Side-chain recognition between a minibinder and a DUF433 protein

The target is a DUF433 domain-containing protein from Bacteroidota, and the binder is a helical miniprotein of 91 residues.

Target sequence: MTLSKKSIELPLRQDEHGVIRIGDSRVSLDLIIQSWQNGFSAEEIASQFTAISLADVYASICFYLQNQEQVDAYLAENEKLAKALRKEIESTFPSSALRKKLLQNRPQ

Starting binder sequence: MSERIKELYKKLEEIILEHSKEKRERGEELTDEEIDIFEEIVPLALMAQKMKEMGKDNSILKEEIKEVGSGIPKDVFEKLFEAFEEAQKAQ

Predicted structure:
């Protein structure tokens, strides 16, 4: 066996919408890094998402650790978008309206 | 808001209101926990649908929907999630 191998290829691709995904899977970098930041081990993450390997998870974490500012900015932009959407949705479909309908159906 | 998002909201609301009616017909009421869960699931599903329409990742939101939904009866959650998934496929 020869040990003269290429550099480890990162299993990351950016889809047509700019989402960074793992290999050929639909698993996003966002989901992997969020899970890891929430305290899940690489092994736990790999067991949760059967479409990706443990090697893919470790490669994703390694990529994150070597590019923290860039990945943090990418994730922060997605979180900012989610917050703006939550506000727009709550304005259009107030959760208080649903709660009011549910309480109005209570028997006396 | 897109017509698909409005339709999803109406379908989710219909499922929730029918569940409330069925409980009341049995002499029961929705718990405070169930109401809180419905108030969280609906905007999460609408956000996930909107994210998909924009071509953005919605996988974190889908997992949140499943996590939050563990606190309501399984058959009700399945109806809500099926309505959500049908809206996702319509694109």
């Amino acid at each position: 066996m020869t040990l003269s191998k290429k550099s480890i290829e990162l299993p990351l691709r950016q889809d047509e919408h700019g989402v960074i995904r793992i290999g050929d899977s639909r698993v996003s970098l966002d989901l992997i890094i969020q899970s890891w930041q929430n305290g899940f081990s690489a092994e736990e993450i790999a067991s949760q998402f059967t479409a990706i390997s443990l090697a893919d998870v470790y490669a994703s974490i390694c990529f994150y650790l070597q590019n923290q500012e860039q990945v943090d900015a990418y994730l922060a932009e997605n979180e900012k978008l989610a917050k703006a959407l939550r506000k727009e949705i709550e304005s259009t479909f107030p959760s208080s309206a649903l709660r009011k309908k549910l309480l109005q159906n209570r028997p006396q | 808001m897109s017509e698909r998002i409005k339709e999803l909201y109406k379908k989710l609301e219909e499922i929730i209101l029918e569940h409330s009616k069925e409980k009341r017909e049995r002499g029961e009421e929705l718990t405070d926990e169930e109401i809180d869960i419905f108030e969280e699931i609906v905007p999460l599903a609408l956000m996930a649908q909107k994210m998909k329409e924009m071509g953005k990742d919605n996988s974190i939101l889908k997992e949140e929907i499943k996590e939050v939904g563990s606190g309501i009866p399984k058959d009700v959650f399945e109806k809500l999630f099926e309505a959500f998934e049908e809206a996702q496929k319509a694109q």

Most of the site lies along the target's C-terminal helices, where nonpolar Leu81, Leu85, Ile89, Phe93 and Leu102 are interspersed with basic Arg86, Arg99 and Lys101. The binder's first two helices cover this stretch, while the following loop and third helix reach a second patch around target Ser28 and Leu31. All structures and effects described here come from modelling, and none has been checked by experiment.

1. R24K with I35M leaves predicted binding about where it starts. In binder helix 1, Lys24 still touches target Asn105 but loses arginine's hydrogen bond to that backbone and its contact with Pro107. In helix 2, Met35 keeps isoleucine's contacts with target Arg99 and Leu102 and extends to Leu103. The changes may offset each other, or both may be minor. The starting design is retained.

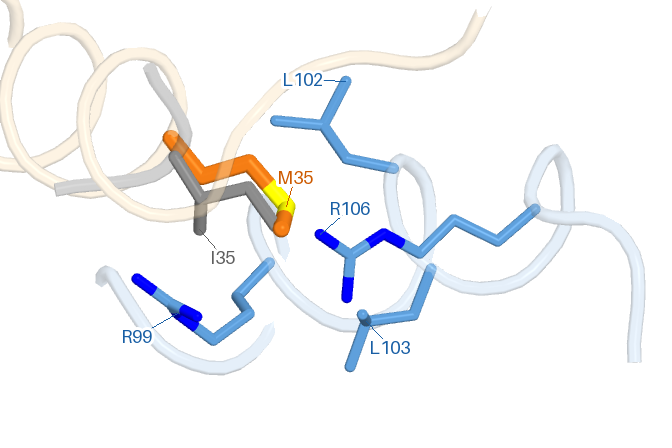
I35M beside target Arg99, Leu102, Leu103 and Arg106, with the old side chain gray, the new one orange and target residues blue. Dashes in these pictures mark polar contacts in a single prediction; the text counts only contacts that most of the models share.

2. Pairing R24K with M51F is computed to be neutral. Binder Lys24 again gives up the hydrogen bond to target Asn105. In helix 2, the broader Phe51 adds target Ala82 to methionine's contacts with Leu81 and Leu85, but neighboring binder Met54 leaves Leu85. Neither substitution is kept.

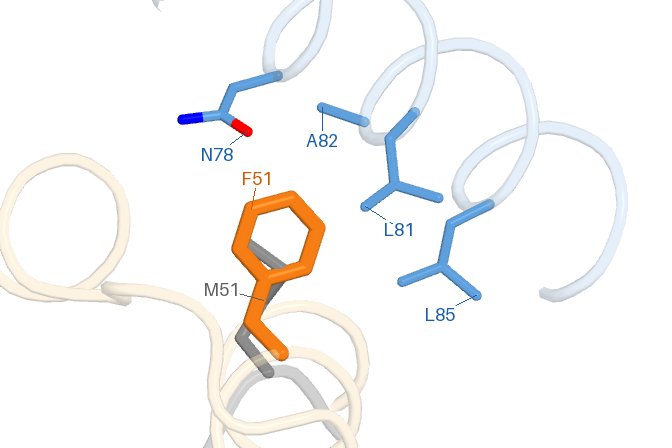
M51F with target Leu81, Ala82 and Leu85.

3. E29Y, I35M and S59D together bring a large predicted gain. Binder loop residue Tyr29 lies against target Arg106 and Pro107, as glutamate did, and Met35 reaches beyond target Arg99 and Leu102 to Leu103 and Arg106. In helix 3, Asp59 preserves serine's hydrogen bond to target Ser28, engages its backbone too, and rests against Ser28 and Leu31. A carboxylate is a good acceptor for backbone amides and may secure this patch, though no substitution can be credited alone. This becomes the best design so far.

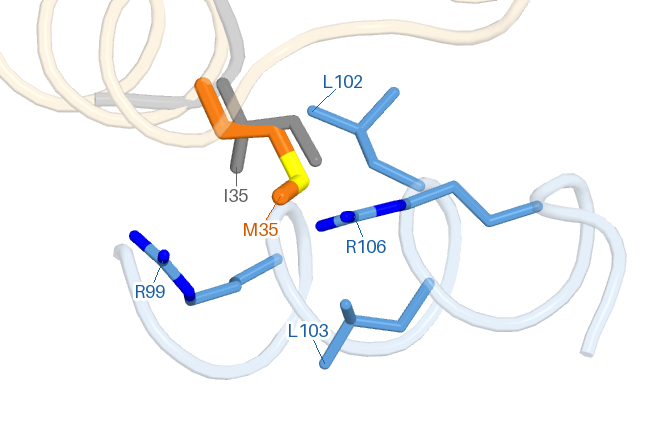
I35M among target Arg99, Leu102, Leu103 and Arg106.

4. The combination of P43T and M51F is predicted to improve binding. Binder Thr43 touches target Arg86 as proline did, but restores a backbone amide hydrogen within helix 2, which may steady it. Phe51 again adds target Ala82 to Leu81 and Leu85. Since M51F is also part of neutral variant 2, the benefit may depend on Thr43 or on the altered background. Both substitutions join the best design so far.

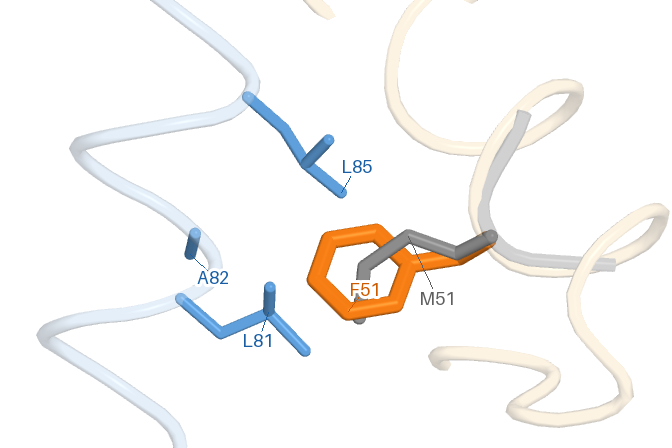
M51F facing target Leu81, Ala82 and Leu85.

5. For L46Q with I60N, the predicted effect is strongly negative. Gln46 in binder helix 2 still meets target Ile89 and Phe93, but sets a polar amide against them. Asn60 in helix 3 keeps target Leu31 and exchanges packing against Asp30 and Gln34 for a hydrogen bond to Gln34, while binder Asp59 loses its bonds to target Ser28. The new bond probably cannot repay the loss of nonpolar surface, and the pair is discarded.

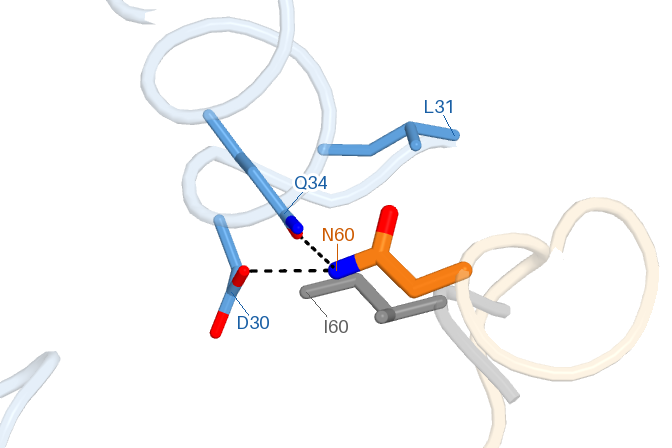
I60N near target Asp30, Leu31 and Gln34.

6. L30S and E40N make no appreciable predicted difference. Binder loop residue Ser30 loses leucine's contact with target Leu102 but keeps the backbone hydrogen bond to Arg106, and binder Leu17 now meets Leu102, perhaps compensating. Asn40 in helix 2 forfeits the salt bridge to target Arg86, which thus appears dispensable. The best design so far is unchanged.

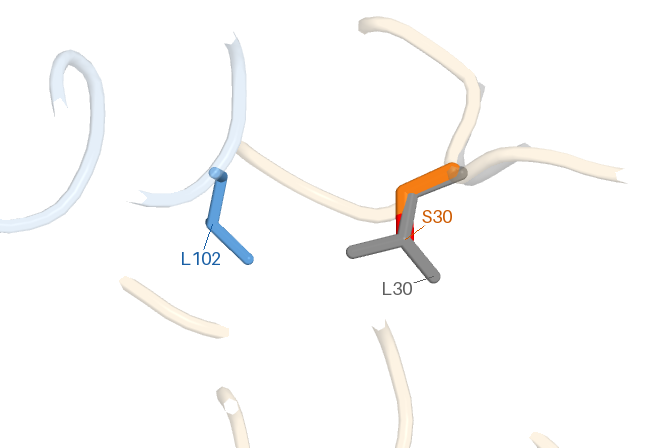
L30S next to target Leu102.

7. The variant carrying D32N, E39K and E40Q is disfavored by the calculation. These acids of binder helix 2 lose their salt bridges to target Arg106, Arg99 and Arg86, respectively, although Asn32 gains a hydrogen bond to Arg99. Because variant 6 tolerates losing Glu40, the likelier causes are the charge reversal at binder position 39 or the cumulative loss of negative charge opposite a basic surface. None is adopted.

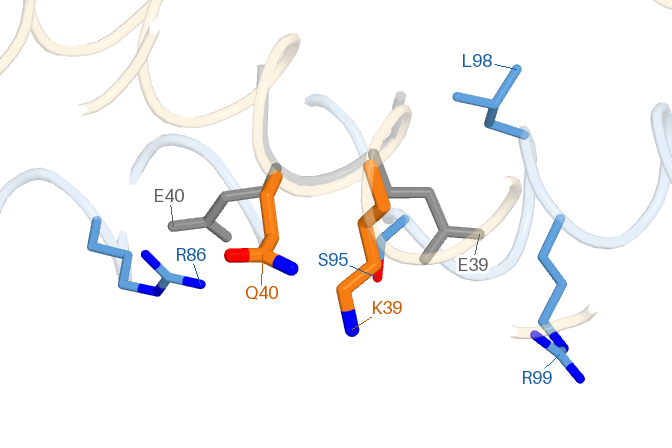
E39K and E40Q with target Arg86, Ser95, Leu98 and Arg99.

8. K21F, E40R and K56N produce a predicted loss. Position 21 in binder helix 1 only grazes target Asn105 with either side chain, and Arg40 cannot pair with target Arg86 as glutamate does. In the binder loop, the shorter Asn56 loses lysine's hydrogen bond to the target His17 backbone and its packing against His17, Val19 and Leu81. Lost reach and added positive charge may both contribute, and the variant is set aside.

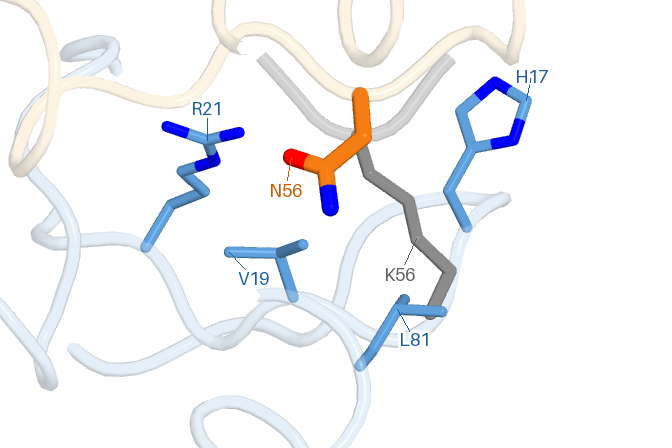
K56N amid target His17, Val19, Arg21 and Leu81.

9. Combining L17S, M35H and T43W is computed to be highly unfavorable. Ser17 in binder helix 1 no longer reaches target Lys101, and His35 loses methionine's contact with target Arg106. Nearby, binder Leu30 leaves target Leu102, and binder Asp32 loses its salt bridge to Arg106. Trp43 adds contact with target Ile89, yet the binder's hold near the target's C-terminus appears to loosen. The substitutions are dropped.

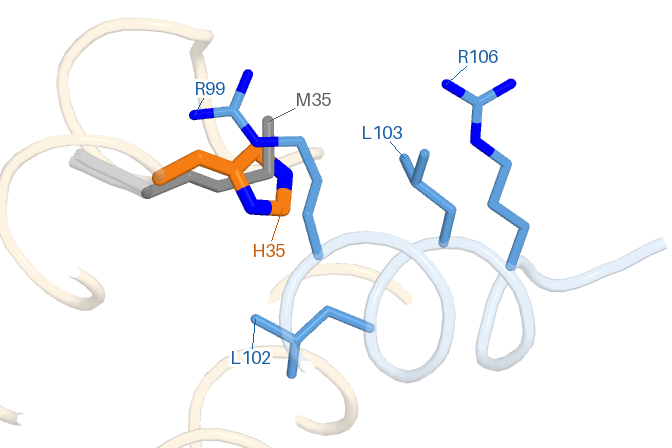
M35H beside target Arg99, Leu102, Leu103 and Arg106.

10. S20L, M35D and L46Y are predicted to impair binding severely. The complex cannot be modelled reliably, so only the former contacts offer clues. Binder Ser20 in helix 1 had hydrogen-bonded to target Asn105, which a leucine side chain cannot do. Asp35 would put a charge beside target Leu102 and Leu103, and Tyr46 might crowd target Ile89 and Phe93. Nothing is carried forward.

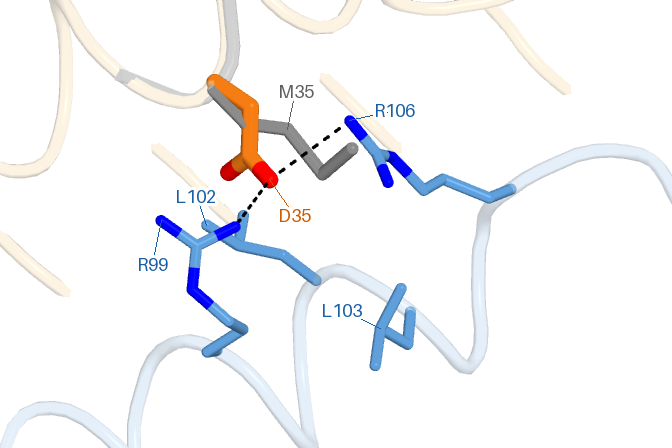
M35D with target Arg99, Leu102, Leu103 and Arg106.

11. With Y9F, D36R and M47Y comes a large predicted loss, and again the binder's placement is uncertain. Phe9 in helix 1 retains the ring that had met target Phe93 and seems the mildest change. In helix 2, Arg36 would turn a salt bridge with target Arg99 into repulsion, while rigid Tyr47 may not fit where methionine lay among target Ala82, Arg86 and Ile89. The variant is rejected.

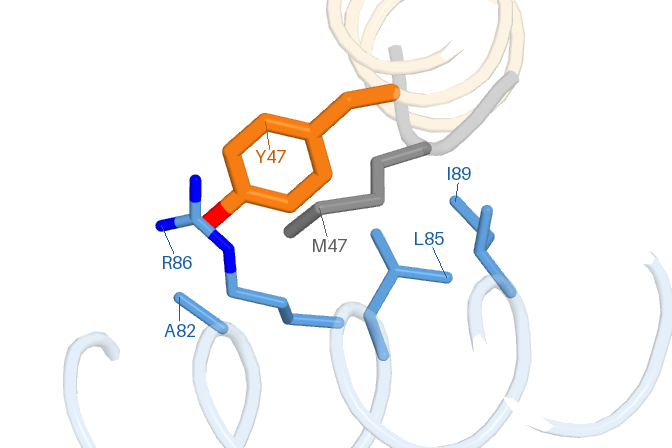
M47Y with target Ala82, Leu85, Arg86 and Ile89.

12. The calculation is essentially indifferent to L17V with R24K. Binder Val17 maintains leucine's contact with target Lys101, and Lys24 stays against target Asn105 without arginine's hydrogen bond. Taken with variants 1 and 2, this suggests that the bond contributes little. The best design so far stands.

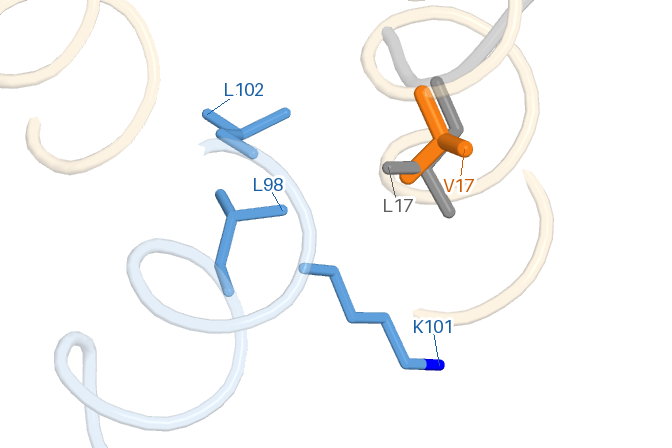
L17V near target Leu98, Lys101 and Leu102.

13. L17K, D32A and D57E have a roughly neutral predicted effect. Binder Lys17 loses contact with target Lys101, and Ala32 gives up the salt bridge to target Arg106, so neither interaction seems essential. Glu57 in the binder loop reproduces aspartate's backbone hydrogen bond to target Arg21 and salt bridge with Arg26. These changes are not retained.

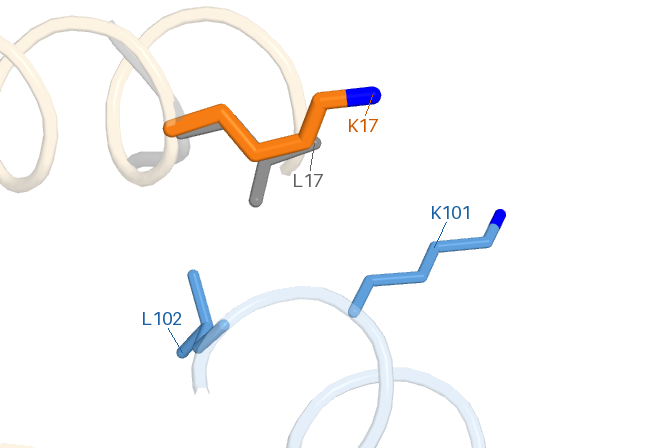
L17K beside target Lys101 and Leu102.

14. The set L30I, K52V and I60Q is strongly disfavored by the calculation. Binder Ile30 loses its hold on target Leu102 and Arg106, while Val52 in helix 2 removes a positive charge near target Arg26. Gln60 merely brushes target Leu31 and Gln34, where isoleucine fitted closely. Since position 30 tolerates serine, suspicion falls on the polar residue at 60, although Ser30 kept a backbone bond that Ile30 lacks. The set is discarded.

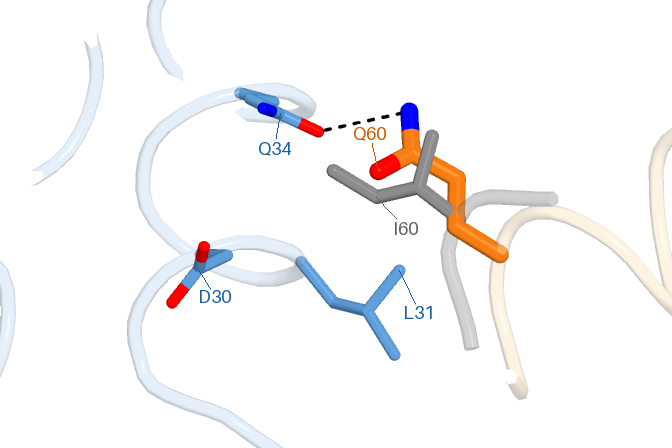
I60Q facing target Asp30, Leu31 and Gln34.

15. M47R with K56M has a markedly negative predicted effect. Binder Arg47 loses target Ala82 and brings a like charge close to target Arg86, which parts from binder Glu40 and Thr43. Met56 keeps target Leu81 but loses lysine's contacts with His17 and Val19. Repulsion at the center and a looser loop are both plausible causes, and neither change is kept.

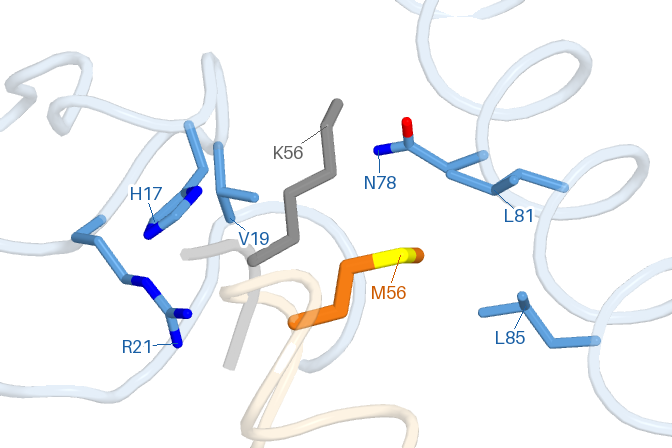
K56M amid target His17, Val19, Arg21 and Leu81.

16. M47Q and I60Y are computed to be very unfavorable. Binder Gln47 hydrogen-bonds to the backbone of target Ala82 but gives up methionine's contact with Ile89. Tyr60 loses isoleucine's fit against target Asp30, Leu31 and Gln34 and only skims the surface, suggesting that extra bulk cannot replace a matching shape. The best design so far remains in place.

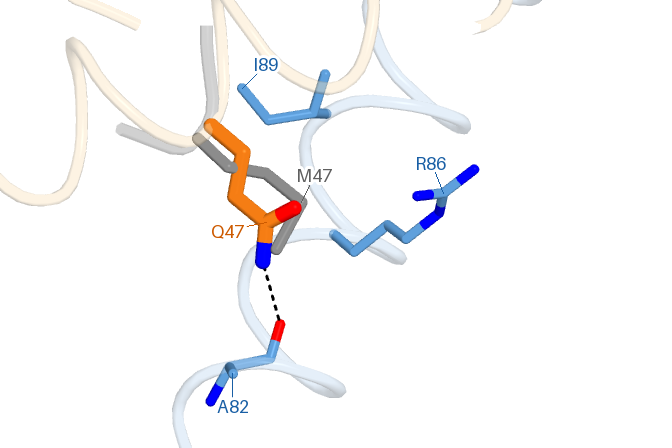
M47Q near target Ala82, Arg86 and Ile89.

17. R24F, M35A and E63M lead to a large predicted loss. Binder Phe24 touches target Asn105 and Arg106 without arginine's hydrogen bond. Ala35 reaches only target Arg99, losing Leu102, Leu103 and Arg106. In helix 3, Met63 keeps target Leu31 but lacks glutamate's contact with Phe49 and hydrogen bond to Gln48. Both ends of the interface probably suffer, and the variant is dropped.

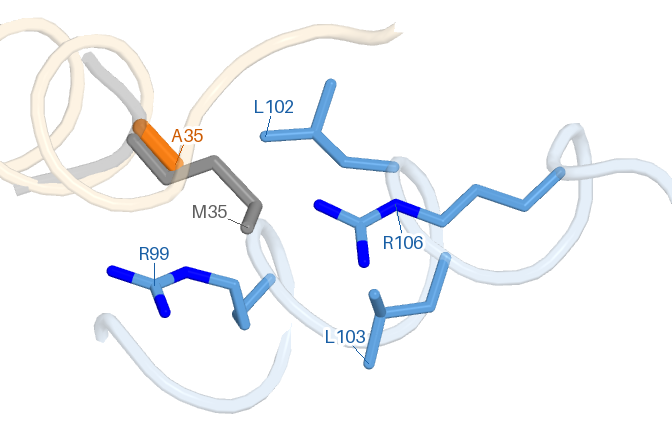
M35A among target Arg99, Leu102, Leu103 and Arg106.

18. Together, Y9K, D59S and I60A are predicted to impair binding greatly. Binder Lys9 still meets target Phe93, but without an aromatic ring. Ser59 keeps a hydrogen bond to target Ser28 while losing the one to its backbone, and Ala60 scarcely reaches target Leu31 and Gln34. Shortening these adjacent side chains probably undermines the grip of helix 3, though position 9 may share responsibility. None is adopted.

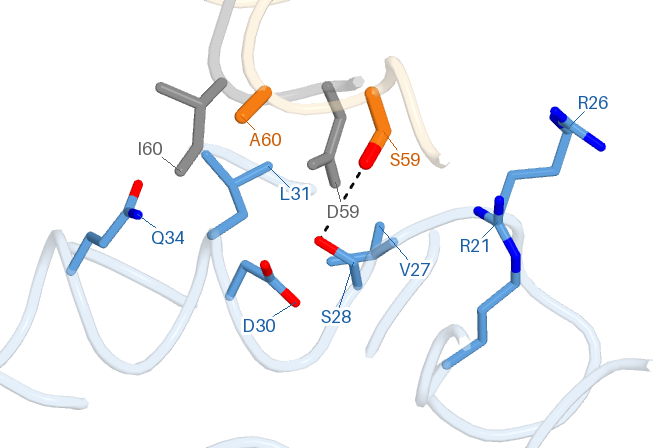
D59S and I60A with target Ser28, Asp30, Leu31 and Gln34.

The best design overall is variant 4, which carries E29Y, I35M, P43T, M51F and S59D and shows a large predicted gain over the start.

Final binder sequence: MSERIKELYKKLEEIILEHSKEKRERGEYLTDEEMDIFEEIVTLALMAQKFKEMGKDNDILKEEIKEVGSGIPKDVFEKLFEAFEEAQKAQ

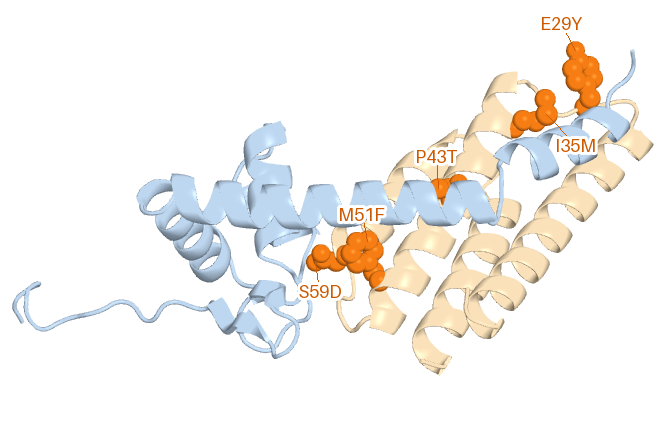
The whole final complex, with the target pale blue, the binder pale orange and side chains that differ from the start as orange spheres.

Against this target, the predictions favor well-fitted nonpolar side chains bordered by acidic ones, although each position's role is inferred from grouped substitutions. Along the target's C-terminal helices, they favor a long, flexible methionine at binder position 35 against target Leu102 and Leu103, leucine at 46 against Ile89 and Phe93, and methionine at 47 against Ala82, Arg86 and Ile89. Binder Thr43 and Phe51 are favored as a pair, and acids at 36 and 39 complement target Arg99. At the second patch, the preferred binder residues are a compact, nonpolar Ile60 on target Leu31, Asp59 bonded to Ser28, a long Lys56 reaching His17, and Glu63 bonded to Gln48.

The calculations tolerate some variation at binder positions 17, 24, 30, 32, 40 and 57. They disfavor variants that put positive charge opposite target Arg86 or Arg99, a small or polar residue at binder position 35, a polar or bulky aromatic one at 46 or 47, or a smaller, polar or aromatic one at 60. A new hydrogen bond is not expected to make up for lost nonpolar packing at these positions.